# Nanobody substitutions against a YlxR domain-containing protein

The covered surface had two neighbouring parts: arginine-rich strands with a glycine-rich loop, met by the nanobody's CDR3, and a helix with the loop after it, met mainly by CDR2. The target was a YlxR domain-containing protein from unclassified Chloroflexota. All structures and binding effects were computed, not measured.

Target sequence: MPQKRTPIRTCVGCGAERAKRELVRIVRTPEGTVVADATGKRSGRGAYLDPSPDCLDKGLAGGKLDHALDLQTPIAEEDRARLEEDVRRLAEERKKVLEIRR

Starting nanobody: QVQLQESGGGLVQAGSSLRLACAATGSSVSNLVVGWYRQAPGKQRGMVAIISRRGRTLYADSVKGRFTISRDNAKNTVYLQMNSLKPEDTATYYCHALLFVGYGGIYDNYSYWGQGTQVTVSS

Modelled complex:
């Protein structure tokens, strides 16, 4: 019987494999918008980033995210700035939750 | 499981051309976002060129106008045509692929790397 306990994903920034729940999901929705996905349940094409500042910096820079999401055009700078702010805020919230648990 | 095999590297003189090939198994290249990266000794691995599933390309500034990435679906292979080679292009070149895997409308990508092929450009 296959084991389905912990889904694993690869961080766009560093290439490391992590449990899906430890990563921040960014999704290209069917409508073509790019958003941070707090629940992990938004339809569309997803890419994952480790919430560490180093991985966020690496994964959000240099067009990596654009190609990880298979975008036809680069994300506009204003939209990218807003996305980065949302991604970093979600990463901080995730770290606070983990600290409270233990 | 996607596997990538690079070929076409070698030792050439400056000004020469080479064509690298990245043959894929385990998926059609039409389902992959494929790129070439390179790493010289003492330097970080850097993007050279990427081709999306729909054919959109991205090039590093240092290779624009000299290198062309292309895909041949019939041969399940992605090529990097490298013209006007310079000594600073000397590096190990790696093929990289992203495969989207999903169910129920939720799709994620997975990353795969080849083992690399050496390109050496002498003056």
């Amino acid at each position: 019987m296959p084991q389905k306990r912990t889904p694993i994903r690869t961080c766009v920034g560093c290439g490391a494999e992590r449990a899906k729940r430890e990563l921040v999901r960014i999704v290209r929705t069917p409508e073509g918008t790019v958003v941070a996905d707090a629940t992990g349940k938004r339809s569309g094409r997803g890419a994952y980033l480790d919430p560490s500042p180093d991985c966020l910096d690496k994964g959000l820079a240099g067009g990596k995210l654009d190609h990880a999401l298979d975008l036809q055009t680069p994300i506009a700078e204003e939209d990218r700035a807003r996305l980065e702010e949302d991604v970093r805020r979600l990463a901080e919230e995730r770290k606070k939750v983990l600290e409270i648990r233990r | 499981q996607v596997q990538l095999q690079e070929s076409g590297g070698g030792l050439v003189q400056a000004g020469s051309s080479l064509r690298l090939a990245c043959a894929a198994t385990g998926s059609s290249v039409s389902n992959l976002v494929v790129g070439w990266y390179r790493q010289a000794p003492g330097k970080q691995r850097g993007m050279v060129a990427i081709i999306s599933r729909r054919g959109r390309t991205l090039y590093a500034d240092s290779v624009k106008g000299r290198f062309t990435i292309s895909r041949d679906n019939a041969k399940n292979t992605v090529y990097l045509q490298m013209n006007s080679l310079k000594p600073e292009d000397t590096a190990t070149y790696y093929c990289h692929a992203l495969l989207f895997v999903g169910y129920g409308g939720i799709y994620d990508n997975y990353s795969y790397w080849g083992q690399g092929t050496q390109v050496t450009v002498s003056s």

Numbering is sequential along each chain, with no antibody scheme applied. All substitutions were in the nanobody.

## 1. Leu58Gln + Asp108His

Leu58Gln + Asp108His ranked lower than the start and could not be placed reliably. Leu58 in CDR2 had rested against target His67, while Asp108 in CDR3 had formed salt bridges with target Arg9 and Arg25 and a hydrogen bond to Tyr48. Losing either the hydrophobic contact or the negative charge could be responsible.

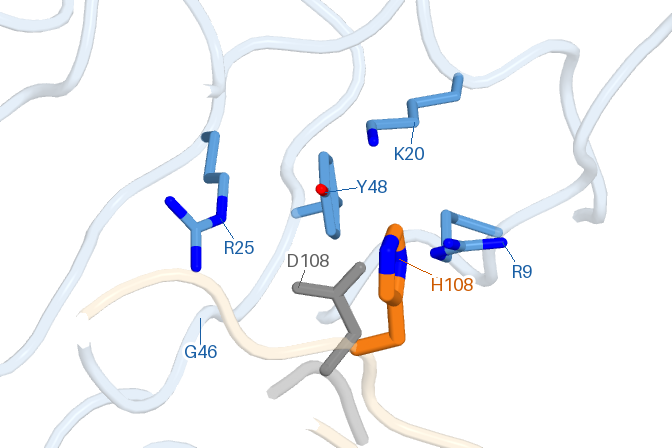
Asp108His overlaid on the earlier pose near target Arg9, Arg25 and Tyr48, with the old side chain gray, the new one orange and target residues blue. Dashes in these pictures mark polar contacts in a single prediction; the text counts only contacts that most of the models share.

## 2. Asn109Ser + Tyr110Arg

Asn109Ser + Tyr110Arg, both in CDR3, ranked higher and became the best design so far. Ser109 kept the backbone pairing with target Gly46, and its side chain bonded to that residue's backbone, where asparagine had reached Ala68. Arg110 still lay against target Arg9, but traded tyrosine's hydrogen bond for a nearby like charge. The contacts did not clearly explain the gain.

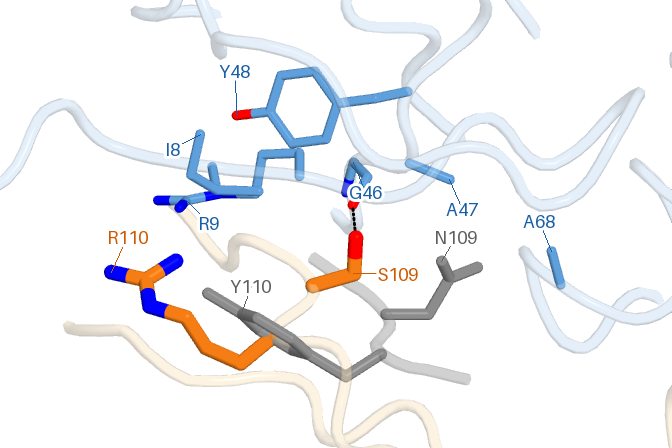
Asn109Ser + Tyr110Arg beside target Arg9, Gly46 and Ala68.

## 3. Thr57Ser + His96Gln + Tyr107Leu

Thr57Ser + His96Gln + Tyr107Leu ranked far lower, with no dependable pose. Thr57 had bonded to target His67 through its backbone, and His96 had only grazed Thr10. Tyr107 in CDR3 had lain against target Gly44 and Arg45, with backbone hydrogen bonds to Arg25, Gly44 and Gly46, making its replacement the likeliest cause.

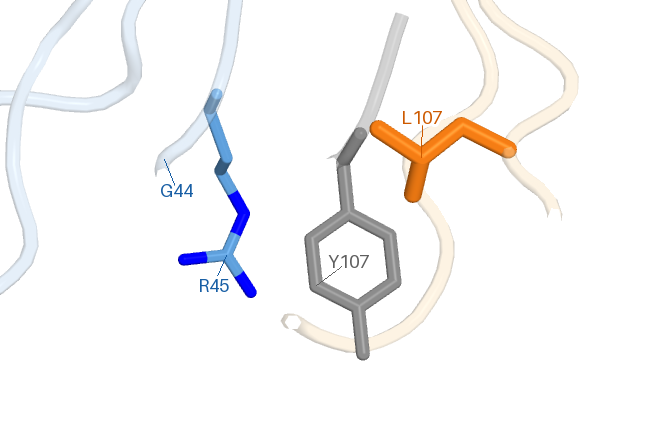
Tyr107Leu overlaid on the earlier pose near target Gly44 and Arg45.

## 4. Leu98Tyr + Gly105Leu + Tyr107Ser

Leu98Tyr + Gly105Leu + Tyr107Ser was expected to hurt binding greatly, and its placement was uncertain. Leu98 had touched target Ala68, and Gly105 had paired backbones with Gly44. Added bulk at either position could have disturbed CDR3, as could losing the Tyr107 ring.

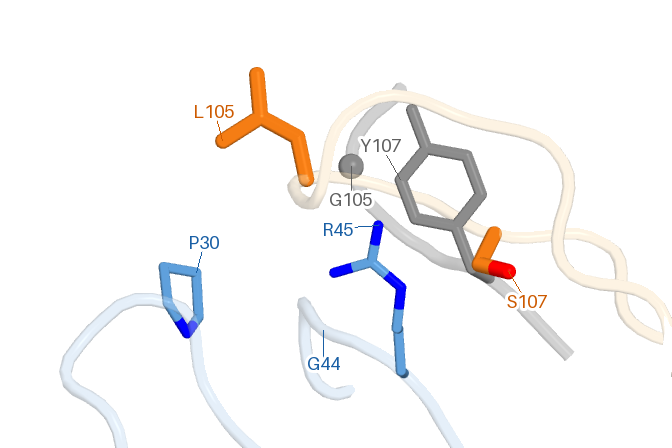
Gly105Leu + Tyr107Ser overlaid on the earlier pose near target Pro30, Gly44 and Arg45.

## 5. Arg54Met

Arg54Met left the ranking about level and was not kept. This CDR2 arginine had formed a salt bridge and hydrogen bond with target Asp70, but sat near the positive Arg28. Methionine lay against Asp70 and retained the Gln72 contact, so lost attraction and relieved repulsion may have cancelled.

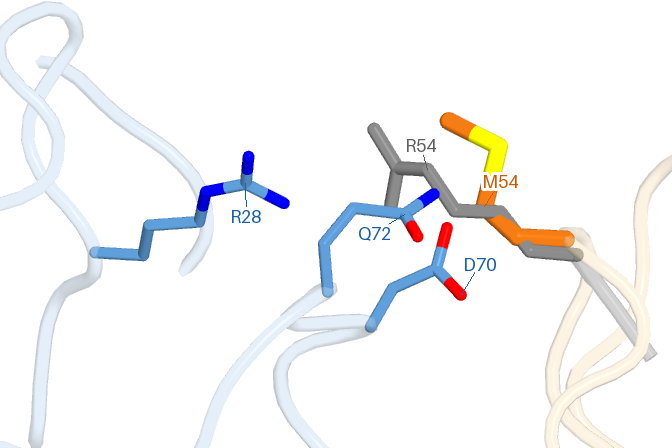
Arg54Met beside target Arg28, Asp70 and Gln72.

## 6. Leu58Gly + Ser109Arg

Leu58Gly + Ser109Arg ranked much lower and gave no reliable complex. Glycine removed a side chain that had covered target Gly62, Gly63, Lys64 and His67. Arginine probably also fitted poorly where the small Ser109 had bonded to target Gly46.

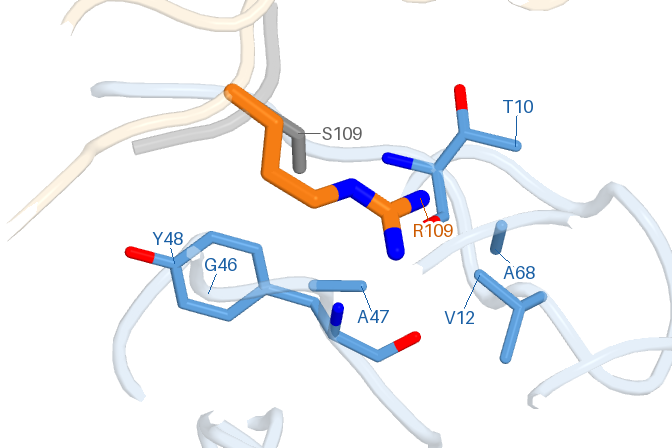
Ser109Arg overlaid on the earlier pose near target Val12, Gly46 and Tyr48.

## 7. Arg56Asn + Phe100Tyr + Ser109Glu

The ranking fell steeply with Arg56Asn + Phe100Tyr + Ser109Glu, leaving the pose unresolved. Arg56 in CDR2 had touched target His67 and Gln72 and bonded to the Leu71 backbone, a reach asparagine may lack. Phe100, which had rested against target Arg45, gained a hydroxyl, and glutamate put a larger, charged group by Gly46. These effects could not be separated.

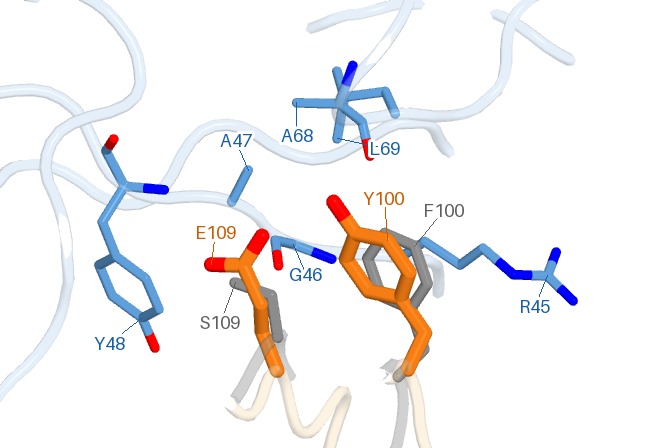
Phe100Tyr + Ser109Glu overlaid on the earlier pose near target Arg45, Gly46 and Leu69.

## 8. Thr57Lys

Thr57Lys made little difference to the ranking and was set aside. Both residues bonded to target His67 through their own backbone, which probably explains the tolerance at this CDR2 position.

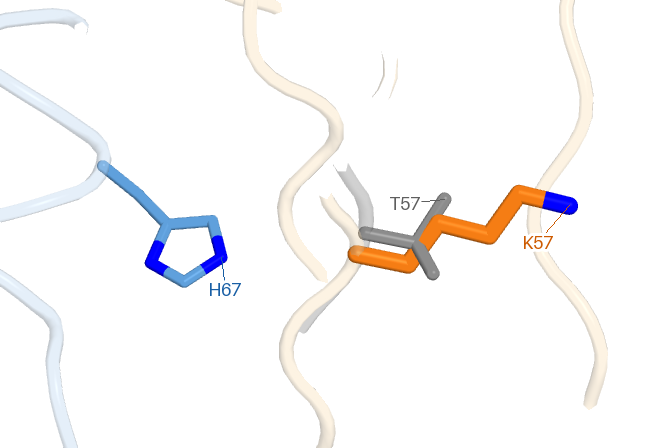
Thr57Lys beside target His67.

## 9. Asn31Asp + Arg53Met + Arg54Met

Asn31Asp + Arg53Met + Arg54Met was expected to help binding and became the best design so far. Position 31 in CDR1 made no lasting target contact before or after. The methionines gave up salt bridges to target Asp70 but removed positive charges near Arg45 and Arg28. Both lay against Asp70 and bonded to it through their backbones, and Met54 also touched Leu71 and Gln72.

Nanobody Ser52 gained contacts with target His67 and Asp70, and Val33 with Ala68. Reduced repulsion may have let CDR2 settle better, although Arg54Met alone had been neutral and neither other substitution was isolated.

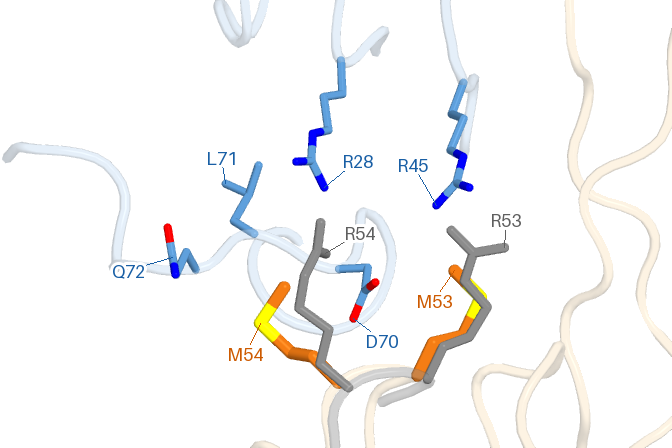
Arg53Met + Arg54Met beside target Arg28, Arg45, Asp70 and Gln72.

## 10. Arg56Leu + Ser109Gln + Ser111Tyr

Arg56Leu + Ser109Gln + Ser111Tyr ranked far lower and could not be positioned with confidence. A leucine side chain cannot reproduce Arg56's hydrogen bond to target Leu71. The CDR3 serines had bonded to target Arg9 and Gly46 (Ser109) and Thr10 (Ser111), where larger residues may have been crowded.

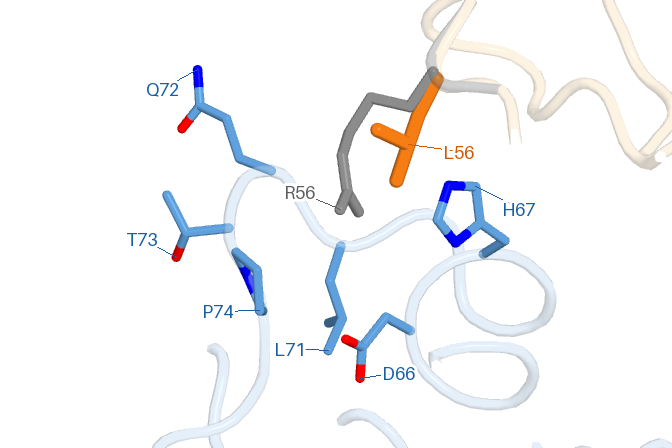
Arg56Leu overlaid on the earlier pose near target His67, Leu71 and Gln72.

## 11. Leu99Arg

Leu99Arg ranked higher and was carried forward. Neither residue at this CDR3 position touched the target consistently, so contacts did not explain the gain. An indirect effect on loop shape was possible.

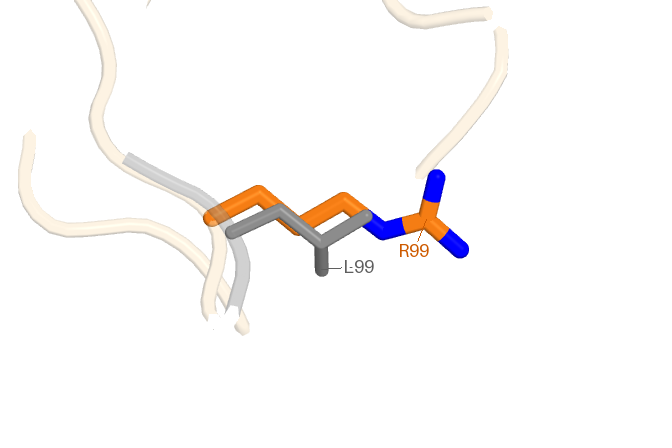
Leu99Arg, with no target residue close enough to be drawn.

## 12. Asp108Trp

Asp108Trp was expected to hurt binding severely, and no trustworthy pose emerged. A bulky, neutral ring replaced the carboxylate that had bridged target Arg9 and Arg25 and bonded to Tyr48. Together with the earlier histidine mutant, this suggested that the basic patch favors a compact acid.

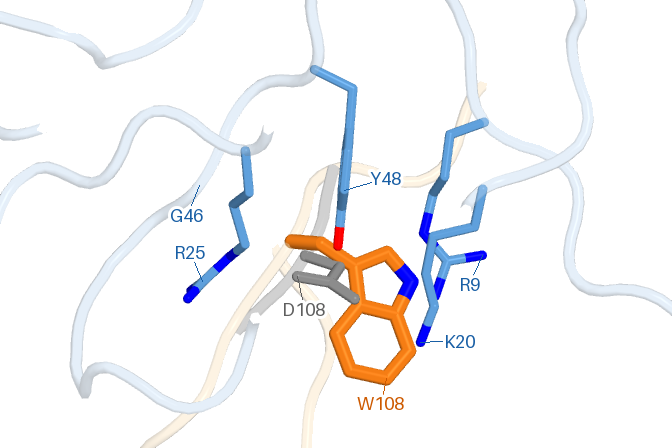
Asp108Trp near target Arg9, Arg25 and Tyr48.

## 13. Leu58Phe + Phe100Tyr + Gly105Ile

With Leu58Phe + Phe100Tyr + Gly105Ile, the design ranked much lower and its pose was doubtful. Each substitution enlarged a contact residue: Leu58 against target Gly63, Lys64 and His67, Phe100 against Arg45, and Gly105 against Gly44. Crowding was plausible, but its source was not isolated.

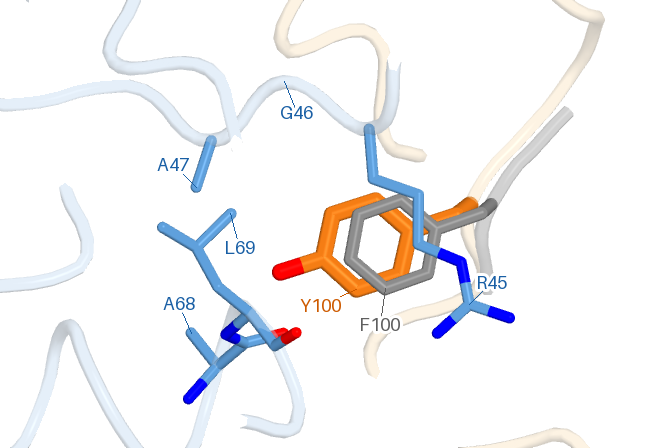
Phe100Tyr overlaid on the earlier pose near target Arg45, Ala68 and Leu69.

## 14. Ser52Arg

Ser52Arg alone dropped the ranking sharply and left no convincing placement. This CDR2 serine had sat against target His67 and hydrogen-bonded to Asp70. Arginine can pair with aspartate, but was probably too large here.

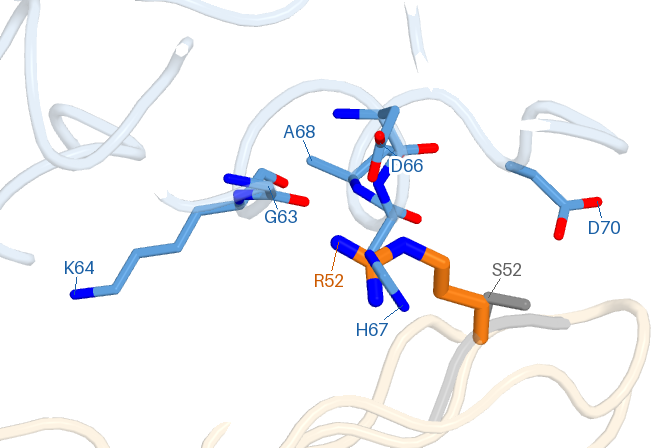
Ser52Arg overlaid on the earlier pose near target Asp66, His67 and Asp70.

## 15. Met54Ser

Met54Ser ranked lower. Serine added a side-chain hydrogen bond to target Asp70 but lost methionine's packing against Asp70, Leu71 and Gln72, and nanobody Met53 lost its backbone bond to Asp70. Arginine and methionine had both reached Gln72, suggesting that length mattered more than polarity.

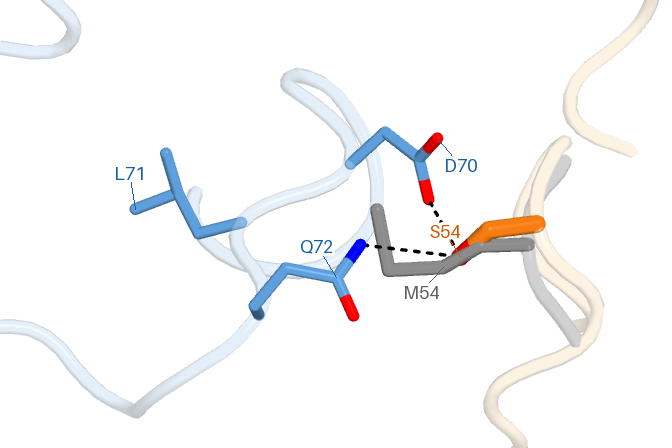
Met54Ser beside target Asp70, Leu71 and Gln72.

## 16. Arg110Leu + Ser111Thr

Arg110Leu + Ser111Thr was expected to hurt binding. Thr111 preserved serine's hydrogen bond and packing with target Thr10, whereas Leu110 only brushed Arg9. The lost contact, which both tyrosine and arginine had supplied, may have outweighed removing a like charge.

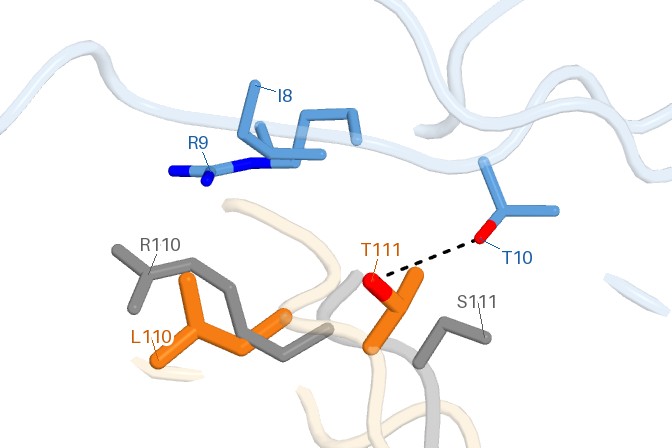
Arg110Leu + Ser111Thr beside target Ile8, Arg9 and Thr10.

## 17. Tyr107Thr

Tyr107Thr ranked far lower, without a credible pose. Threonine could in principle make the same backbone bonds, so the result implied that the ring lying against target Gly44 and Arg45 helped hold CDR3 in place.

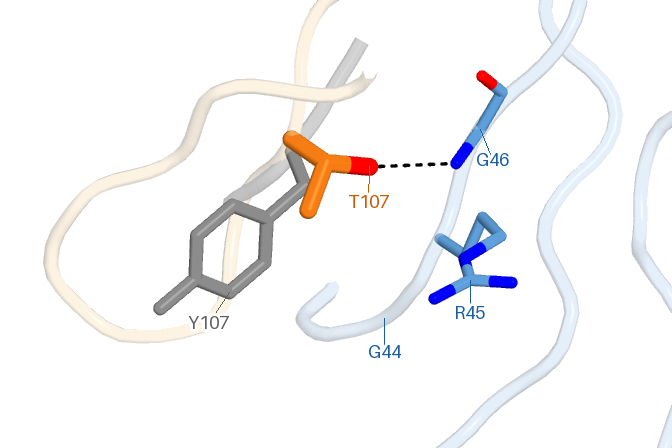
Tyr107Thr near target Gly44, Arg45 and Gly46.

## 18. Ile50Arg + Tyr107Arg

Ile50Arg + Tyr107Arg also ranked much lower and was not placed reliably. Ile50 in CDR2 had only skimmed target Lys64 and His67. Both substitutions added positive charge near basic target residues, and the second again removed the ring from Arg45.

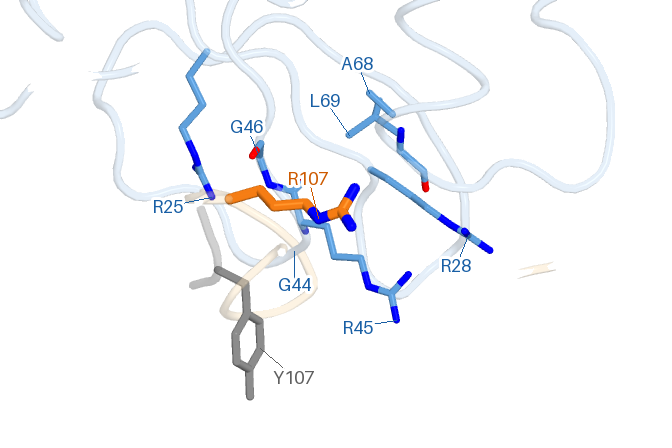
Tyr107Arg overlaid on the earlier pose near target Arg25, Arg28 and Arg45.

## Final design

The best design overall came from mutant 11 and carried Asn31Asp + Arg53Met + Arg54Met + Leu99Arg + Asn109Ser + Tyr110Arg. It ranked far higher than the start, with a moderately confident predicted interface.

Final nanobody: QVQLQESGGGLVQAGSSLRLACAATGSSVSDLVVGWYRQAPGKQRGMVAIISMMGRTLYADSVKGRFTISRDNAKNTVYLQMNSLKPEDTATYYCHALRFVGYGGIYDSRSYWGQGTQVTVSS

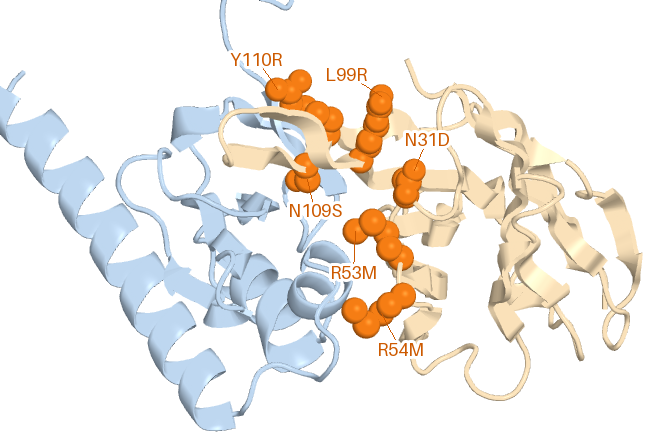
The final complex, with the target pale blue, the nanobody pale orange and side chains differing from the start as orange spheres.

## What the target wants from a binder

In CDR3, the predictions favored backbone pairing with target Gly44 and Gly46, an aromatic Tyr107 against Arg45, and an acidic Asp108 between Arg9 and Arg25. Less directly, they favored small residues at 105 and 109 and a long side chain at 110 reaching target Arg9. Arg99 was favored without a direct contact.

In CDR2, they favored a small hydrogen-bonding Ser52 at target His67 and Asp70, with long, neutral side chains at 53 and 54 along the Asp70 loop. Arg56 and Leu58 flanked target His67 and appeared worth keeping, though neither was changed alone.

The predictions argued most clearly against replacing Tyr107 or Asp108, putting a bulky residue at 52, or shortening 54. Nearby like charges were not always a liability, as Arg110 showed, so charge was best judged together with packing.